Nanobody variants against a YdhG-like domain-containing protein

The starting design is a nanobody that rests against a YdhG-like domain-containing protein using all three CDR loops and one face of its framework. All structures and effects on binding described here are computed predictions, not laboratory measurements.

Target sequence: MDKSKIQFKTIDDYIAPFPKNVRNILKELRLAIKETAPKVEETISYGIPTFDLNGRHLVHFAAYKNHIGFYPTQSGIQTFKNDLSSFKTSTGTIQFPLNKPIPFDLIKKIVKFRVKETESRKE

Starting nanobody: QWQLVESGGGLVQAGGSLRLSCTASGFTYRIDSMGWYRQTAGNEREWVAFIEDDGDTNYADSVKGRFTISRDNAKNTVYLQMNSLKPEDTAVYYCAAQSSEANSLSWGQGTPVTVSS

A model of the two together, with the target as the first chain:
């Protein structure tokens, strides 16, 4: 039973072992986040791609067998709950199926909301 | 239980070549890709090269043109041919296997490579 914790140096290191179609989706997601939030710092937290703004986690994502997990926090999910009605959600997590188009326009809206929320929180 | 067994590491002078191999066994789920990370210092590993089960390859920029990854499906083995080695290629090289089915990235024990100037 392998319970090893993976210590990736960069998001590129996380993306590298995935199949080409998944890598392309992850690269697009990375670009969408950085275009929407140009001041974010990329890092790895909890073993997955993480984007920090002002020293706080803004969003995360990860690839799974049949979906992309997107982690915009619970406030992001609650704010966009009507737009997310066709997607599976849980506390802090949205699942975007890999067999359907990834809704990048919606993701950018959620990221933009998270930027505003994070910048309004001082200290 | 699954195993990833690396071999082929060692000491080589700059400009030289080494061929690493990694054999996978005991996996109860599909492996989508196999490849290599390396670790030079600290606790972080950087990717080197991966090959998918259909033969597609992916290389880090730092090794493109010098390293070639290949796969022998009959032996469930991947190889890393490392040419034109540089001292900065010195690292412990870890075989890795990625499975979306198991949502996992598995690692071997590592094989050290030292490139002397």
């Amino acid at each position: 039973m392998d319970k090893s914790k993976i210590q990736f140096k960069t998001i590129d290191d996380y993306i590298a072992p995935f199949p080409k179609n998944v890598r392309n989706i992850l690269k697009e997601l990375r670009l969408a986040i950085k275009e929407t939030a140009p001041k974010v710092e990329e890092t790895i937290s909890y073993g997955i791609p993480t984007f920090d703004l002002n020293g706080r986690h803004l969003v995360h994502f990860a690839a799974y067998k049949n979906h992309i997990g997107f982690y915009p926090t619970q406030s992001g999910i609650q704010t966009f709950k009507n737009d997310l009605s066709s997607f599976k959600t849980s506390t802090g997590t949205i699942q975007f199926p890999l067999n359907k188009p990834i809704p990048f326009d919606l993701i950018k809206k959620i990221v933009k909301f998270r930027v505003k929320e994070t910048e309004s929180r001082k200290e | 239980q699954w195993q990833l067994v690396e071999s082929g590491g060692g000491l080589v002078q700059a400009g030289g070549s080494l061929r690493l191999s990694c054999t996978a066994s005991g996996f109860t789920y599909r492996i989508d890709s196999m490849g290599w990370y390396r670790q030079t210092a600290g606790n972080e590993r950087e990717w080197v090269a991966f090959i998918e089960d259909d033969g597609d390859t992916n290389y880090a920029d730092s090794v493109k043109g010098r390293f070639t990854i290949s796969r022998d499906n009959a032996k469930n083995t991947v190889y890393l041919q490392m040419n034109s080695l540089k001292p900065e290629d010195t690292a412990v090289y870890y075989c890795a296997a990625q499975s979306s089915e198991a949502n996992s990235l598995s690692w071997g024990q590592g094989t050290p490579v030292t490139v002397s100037s």

Residues are numbered sequentially along each chain, not by an antibody scheme. The binder's framework meets the target from Ile6 to Ala16, while CDR1 and CDR2 lie along the target's Pro17 to Pro19 loop and the helical residues beside it. CDR3 touches the same loop and reaches across to target Tyr64 and Lys65. Each mutant is made from, and compared with, the current lead, which at first is the starting design.

1. Q: Binder Ser106, in CDR3, has no steady contact with the target. What happens with isoleucine in place of Ser106?
A: The modelled interface deteriorates sharply, and the mutant cannot be placed reliably on the target. The contacts do not explain why.

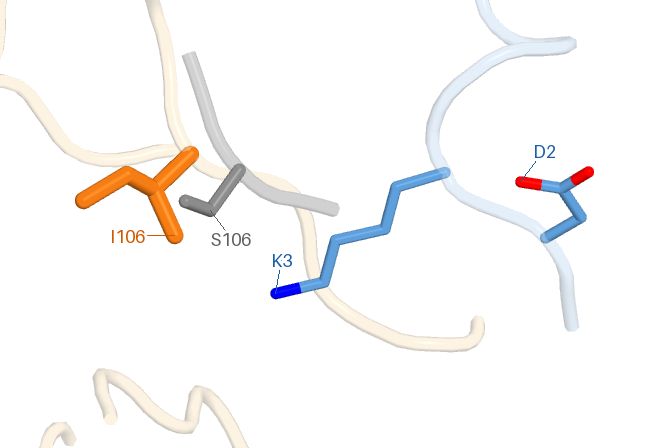
Isoleucine (orange) in place of Ser106 (gray), with target Asp2 and Lys3 (blue). In every panel, a dashed line is a polar contact in that particular model; the discussion ignores those that don't recur across predictions.

2. Q: In CDR1, Asp32 rests against target Pro19. How does leucine in place of Asp32 fare?
A: Predicted affinity falls steeply, and no dependable binding arrangement emerges. Leucine would seem a natural partner for a nonpolar proline ring, so the aspartate may matter for another reason, such as shaping CDR1.

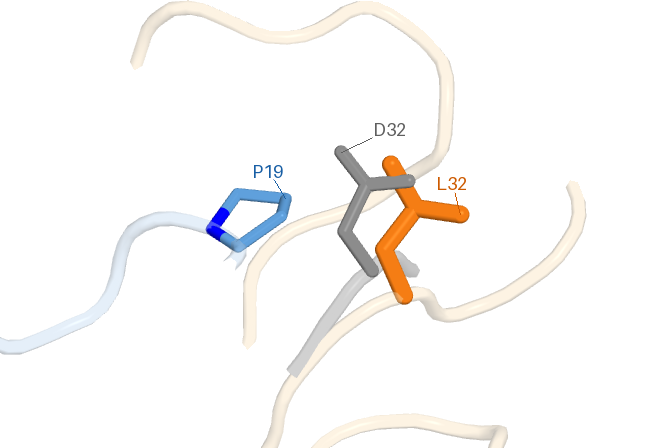
Leucine in place of Asp32, overlaid on the earlier design's pose, with target Pro19.

3. Q: The binder's Ser33, also in CDR1, hydrogen-bonds to the backbone of target Pro17. What follows from isoleucine in place of Ser33?
A: This change is predicted to diminish binding greatly, leaving the nanobody's position uncertain. Isoleucine has no hydroxyl to offer the backbone, and its bulk may also crowd the loop.

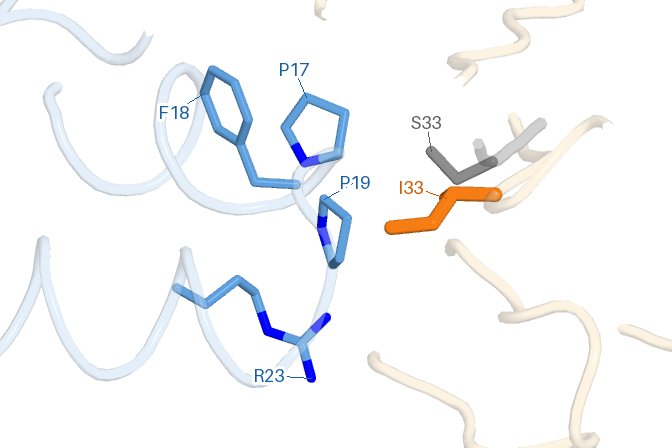
Isoleucine in place of Ser33, with target Pro17, Phe18, Pro19 and Arg23.

4. Q: Leu105 of CDR3 sits against target Ile6, Phe8 and Pro17. What does serine in place of Leu105 do?
A: The modelled interface deteriorates severely, with no trustworthy fit to the target. A small polar side chain is probably unable to cover this hydrophobic patch.

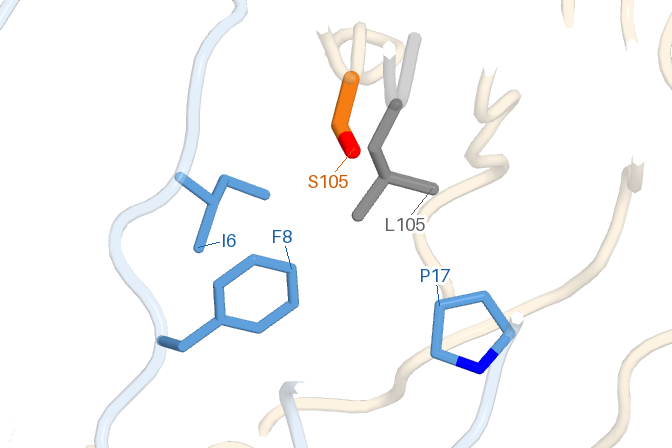
Serine in place of Leu105, with target Ile6, Phe8 and Pro17.

5. Q: Glu101 of CDR3 lies against target Lys65. What is the effect of leucine in place of Glu101?
A: Predicted affinity falls a long way, and the complex becomes poorly defined. Losing a negative charge near the lysine may contribute, although the starting model shows no salt bridge between them.

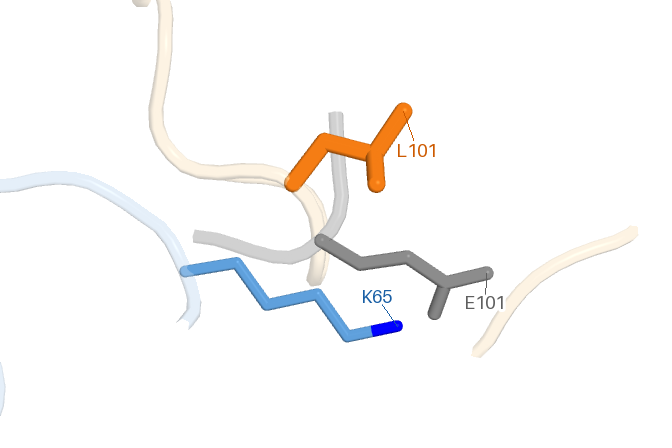
Leucine in place of Glu101, overlaid on the earlier design's pose, with target Lys65.

6. Q: Ser100 of CDR3 only grazes target Phe18, Pro19 and Lys65. How does tyrosine in place of Ser100 compare?
A: It is predicted to diminish binding markedly. The mutant has no settled position on the target, perhaps because a large, rigid ring does not fit this space.

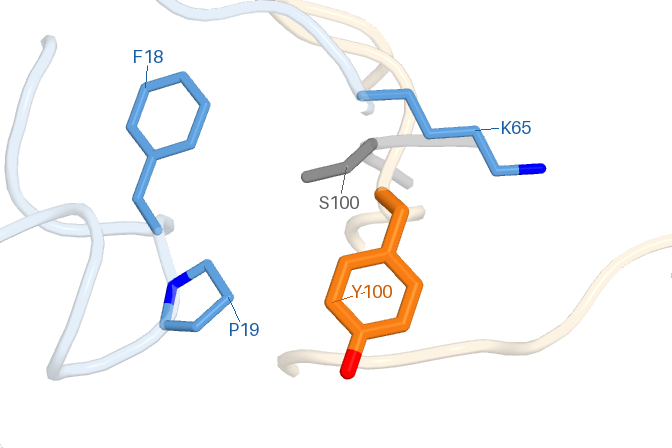
Tyrosine in place of Ser100, with target Phe18, Pro19 and Lys65.

7. Q: What happens with threonine in place of Leu105, the binder residue covering target Ile6, Phe8 and Pro17?
A: Predicted affinity falls, though less than with serine, and the placement is again unreliable. Threonine's extra methyl group may restore a little hydrophobic character, but it is still shorter and more polar than leucine.

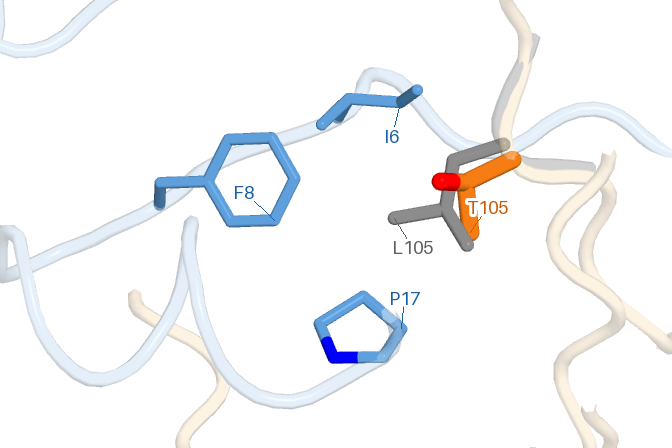
Threonine in place of Leu105, with target Ile6, Phe8 and Pro17.

8. Q: What about alanine in place of Ser33, the CDR1 residue hydrogen-bonded to the backbone of target Pro17?
A: The modelled interface deteriorates badly, and no clear docking remains. Since small alanine and bulky isoleucine both fare poorly, the missing hydroxyl is a likelier cause than crowding alone. The starting design is still the current lead.

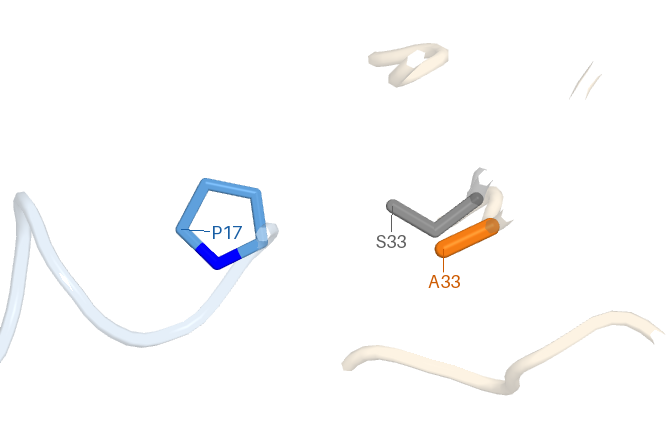
Alanine in place of Ser33, with target Pro17.

9. Q: Gln98 of CDR3 leans on target Pro17 and Phe18. What results from leucine in place of Gln98?
A: Predicted affinity rises, and this mutant becomes the current lead. Leu98 touches the same residues, so the gain plausibly comes from presenting hydrocarbon to their nonpolar rings instead of a polar amide.

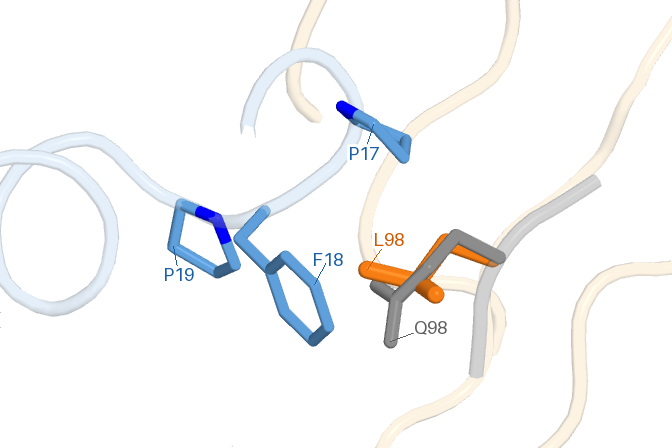
Leucine in place of Gln98, with target Pro17, Phe18 and Pro19.

10. Q: In the current lead, Ser100 just brushes target Lys65. What does leucine in place of Ser100 do?
A: The modelled interface improves, and the change is carried forward alongside Leu98. Leu100 settles against target Phe18, Pro19 and Lys65, apparently covering nonpolar surface that serine is too short to reach well.

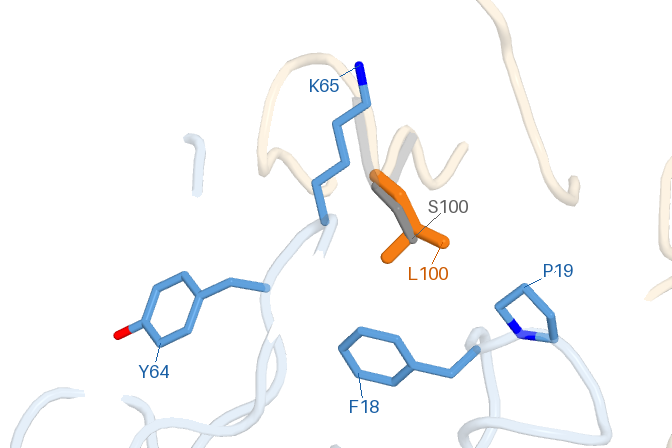
Leucine in place of Ser100, with target Phe18, Pro19, Tyr64 and Lys65.

11. Q: Binder Leu100 now contacts target Phe18, Pro19 and Lys65. How does glycine in place of Leu100 fare?
A: The change is predicted to diminish binding. Only a faint contact with target Lys65 survives, suggesting that the packing against Phe18 and Pro19 is worth having.

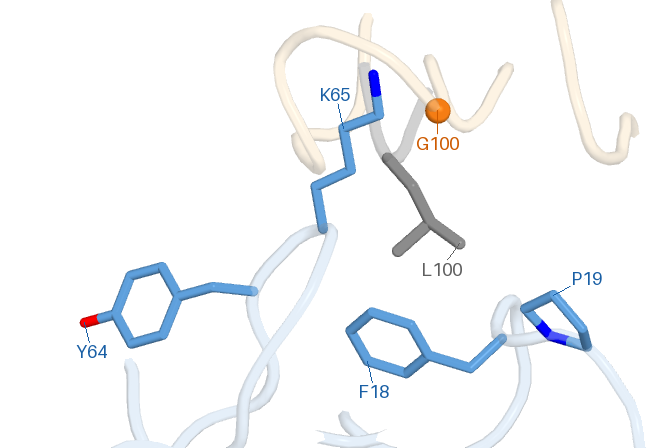
Glycine in place of Leu100, with target Phe18, Pro19, Tyr64 and Lys65.

12. Q: Binder Leu98 rests on target Pro17 and Phe18. What follows from aspartate in place of Leu98?
A: Predicted affinity falls sharply, and the nanobody can no longer be positioned with confidence. Aspartate holds its charge close to the backbone, where it would probably lose water against the nonpolar rings and gain no partner in return.

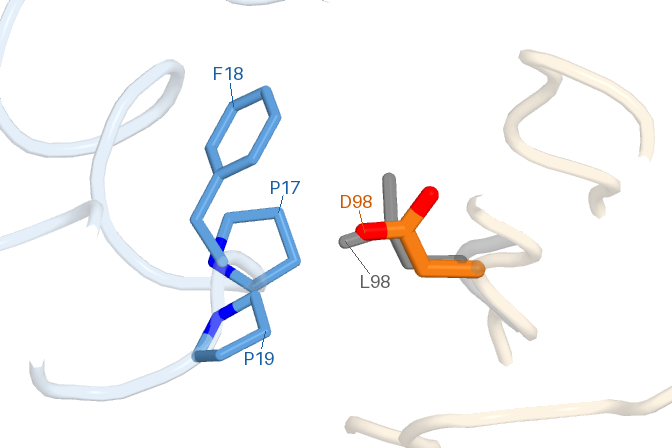
Aspartate in place of Leu98, overlaid on the earlier design's pose, with target Pro17, Phe18 and Pro19.

13. Q: Asn103 of CDR3 touches target Tyr64. What is the effect of phenylalanine in place of Asn103?
A: The modelled interface deteriorates. Phe103 still lies against the tyrosine, so the contacts give no clear reason. The larger ring gains no new partner and may simply leave more nonpolar surface exposed.

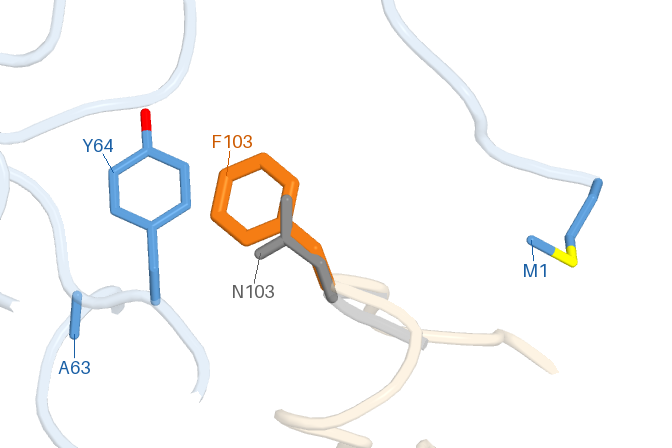
Phenylalanine in place of Asn103, with target Met1, Ala63 and Tyr64.

14. Q: How does lysine in place of Leu98, the binder residue against target Pro17 and Phe18, compare?
A: Predicted affinity is essentially unchanged, and the current lead keeps leucine. Lys98 holds the same contacts. Unlike aspartate, lysine can probably lay a long hydrocarbon stem on the rings while its charged tip stays in water.

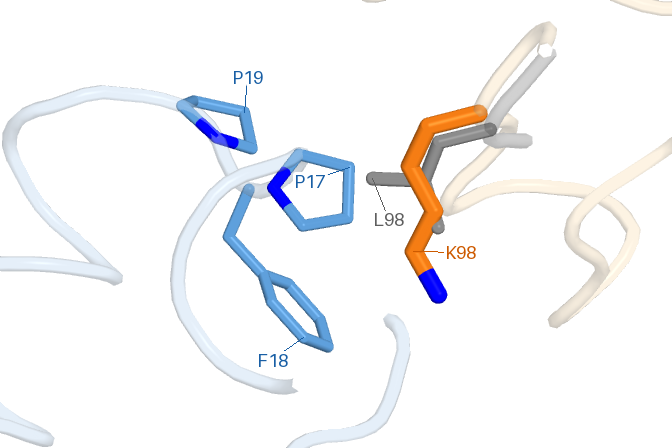
Lysine in place of Leu98, with target Pro17, Phe18 and Pro19.

15. Q: What happens with aspartate in place of Leu100, where CDR3 meets target Phe18, Pro19 and Lys65?
A: Predicted affinity falls. Asp100 makes a hydrogen bond from its backbone to target Lys65, but this seems too little to repay the lost hydrophobic packing.

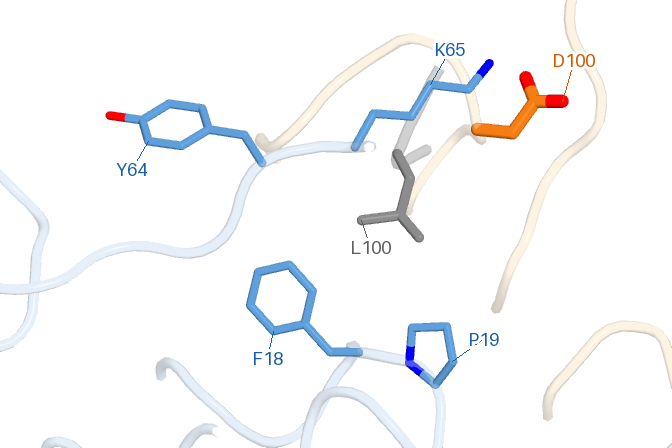
Aspartate in place of Leu100, with target Phe18, Pro19, Tyr64 and Lys65.

16. Q: At that same contact with target Phe18, Pro19 and Lys65, what does asparagine in place of Leu100 do?
A: The modelled interface deteriorates greatly. Asn100 merely skims those residues, although binder Trp107 gains a contact with target Phe8. A polar amide probably suits the patch poorly, but the contacts do not explain why it fares worse than aspartate or glycine.

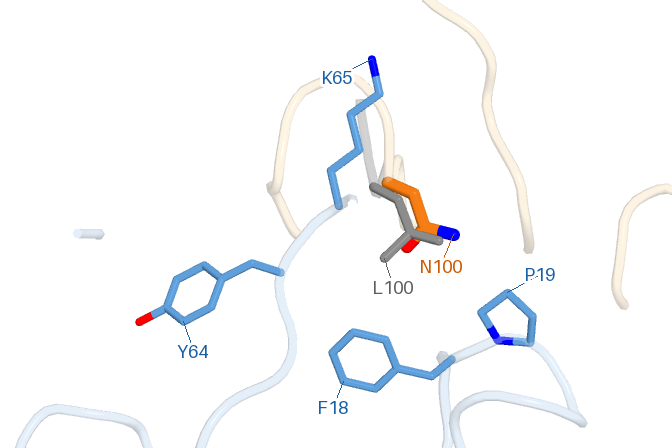
Asparagine in place of Leu100, with target Phe18, Pro19, Tyr64 and Lys65.

17. Q: Glu52 of CDR2 touches target Pro19, hydrogen-bonds to the backbone of target Lys20 and forms a salt bridge with target Arg23. What results from arginine in place of Glu52?
A: The change is predicted to boost binding, and it joins Leu98 and Leu100 in the current lead. Arg52 keeps the Pro19 contact and hydrogen-bonds to the backbone of target Ala16 and Pro17. Its guanidinium group is a good donor for backbone carbonyls, which appears to outweigh both the lost glutamate interactions and the like charge near target Arg23.

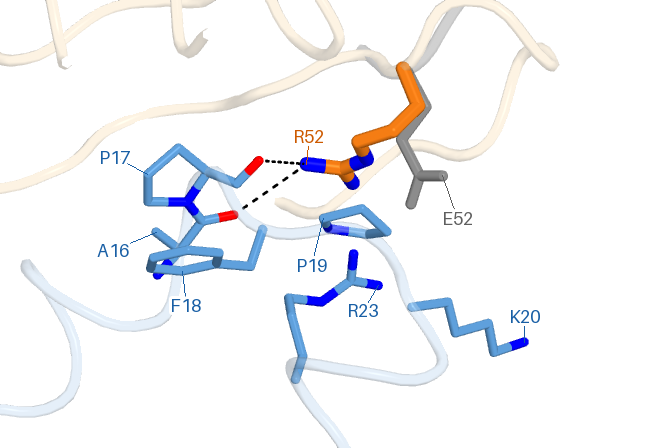
Arginine in place of Glu52, with target Ala16, Pro17, Phe18, Pro19, Lys20 and Arg23.

18. Q: Tyr29 of CDR1 makes no lasting contact with the target. How does phenylalanine in place of Tyr29 fare?
A: Predicted affinity falls steeply. Phe29 has no steady target contact either, yet the interface shifts elsewhere. Binder Tyr37 stops packing against target Asp13, and binder Arg45 and Arg52 lose hydrogen bonds to the backbone of target Lys9 and Ala16, respectively, while binder Asp56 gains one to the backbone of target Lys20. The tyrosine hydroxyl may help maintain the nanobody's own shape.

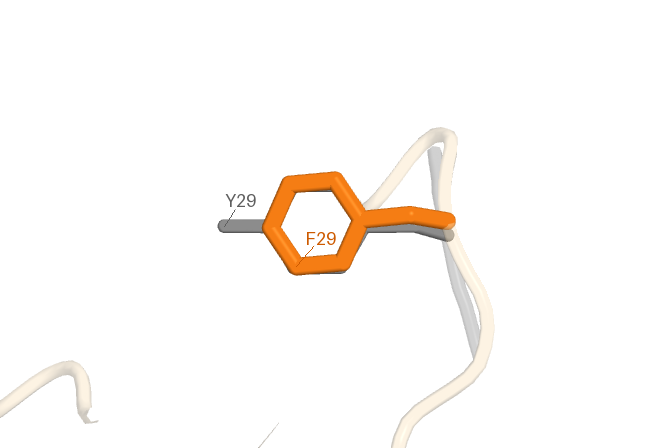
Phenylalanine in place of Tyr29, with no target residue near enough to be drawn.

19. Q: Binder Leu100 lies against target Phe18, Pro19 and Lys65. What is the effect of isoleucine in place of Leu100?
A: This is predicted to diminish binding greatly, so leucine stays. Ile100 touches the same residues, and binder Arg52 even adds a hydrogen bond to the backbone of target Phe18, so the contacts do not account for the result. Branching next to the backbone may suit the CDR3 conformation poorly.

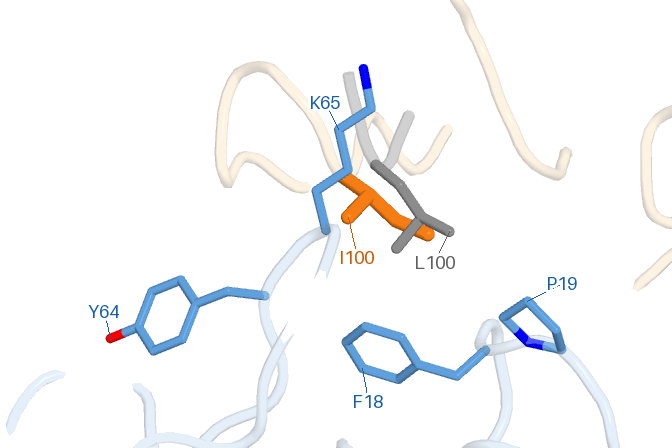
Isoleucine in place of Leu100, with target Phe18, Pro19, Tyr64 and Lys65.

The highest-ranked design is mutant 17, which carries arginine in place of Glu52, leucine in place of Gln98 and leucine in place of Ser100. Its modelled interface improves greatly on the starting one and is predicted with confidence.

Final nanobody: QWQLVESGGGLVQAGGSLRLSCTASGFTYRIDSMGWYRQTAGNEREWVAFIRDDGDTNYADSVKGRFTISRDNAKNTVYLQMNSLKPEDTAVYYCAALSLEANSLSWGQGTPVTVSS

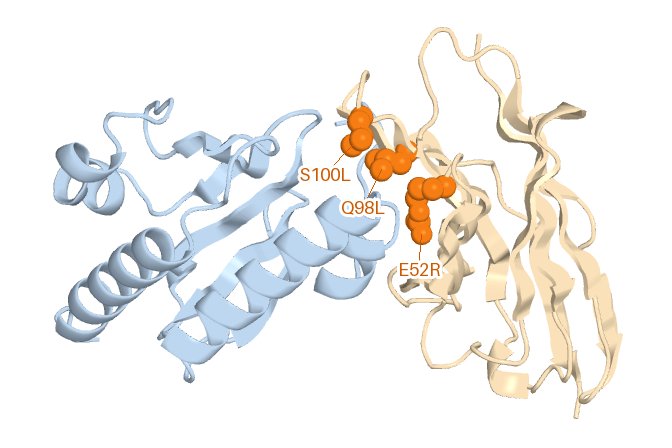
The whole final complex, with the target in pale blue, the binder in pale orange and the changed side chains Arg52, Leu98 and Leu100 as orange spheres.

Against this target, the predictions favor a binder that covers the rings of target Pro17, Phe18 and Pro19 with hydrocarbon and offers hydrogen bonds to the nearby backbone. In CDR3, position 98 suits a side chain with a substantial aliphatic portion, either leucine or lysine. Position 100 prefers leucine specifically, even over isoleucine, and position 105 favors leucine against target Phe8 and Pro17. The backbone of target Ala16 and Pro17 is served by the binder's Ser33, Arg52 and Asn58, while binder Asp56 pairs with target Arg23 in the final model.

Binder Tyr37, Glu44 to Trp47, Phe50 and Trp107 complete the interface along the target from Ile6 to Pro17, though no mutant tests them. The predictions disfavor small or short polar side chains at binder positions 98, 100 and 105, the aromatic rings tried at 100 and 103, and removal of the Ser33 hydroxyl. They also argue against more hydrophobic replacements for binder Tyr29, Asp32, Glu101 and Ser106, even though none of these is a steady contact in the final complex.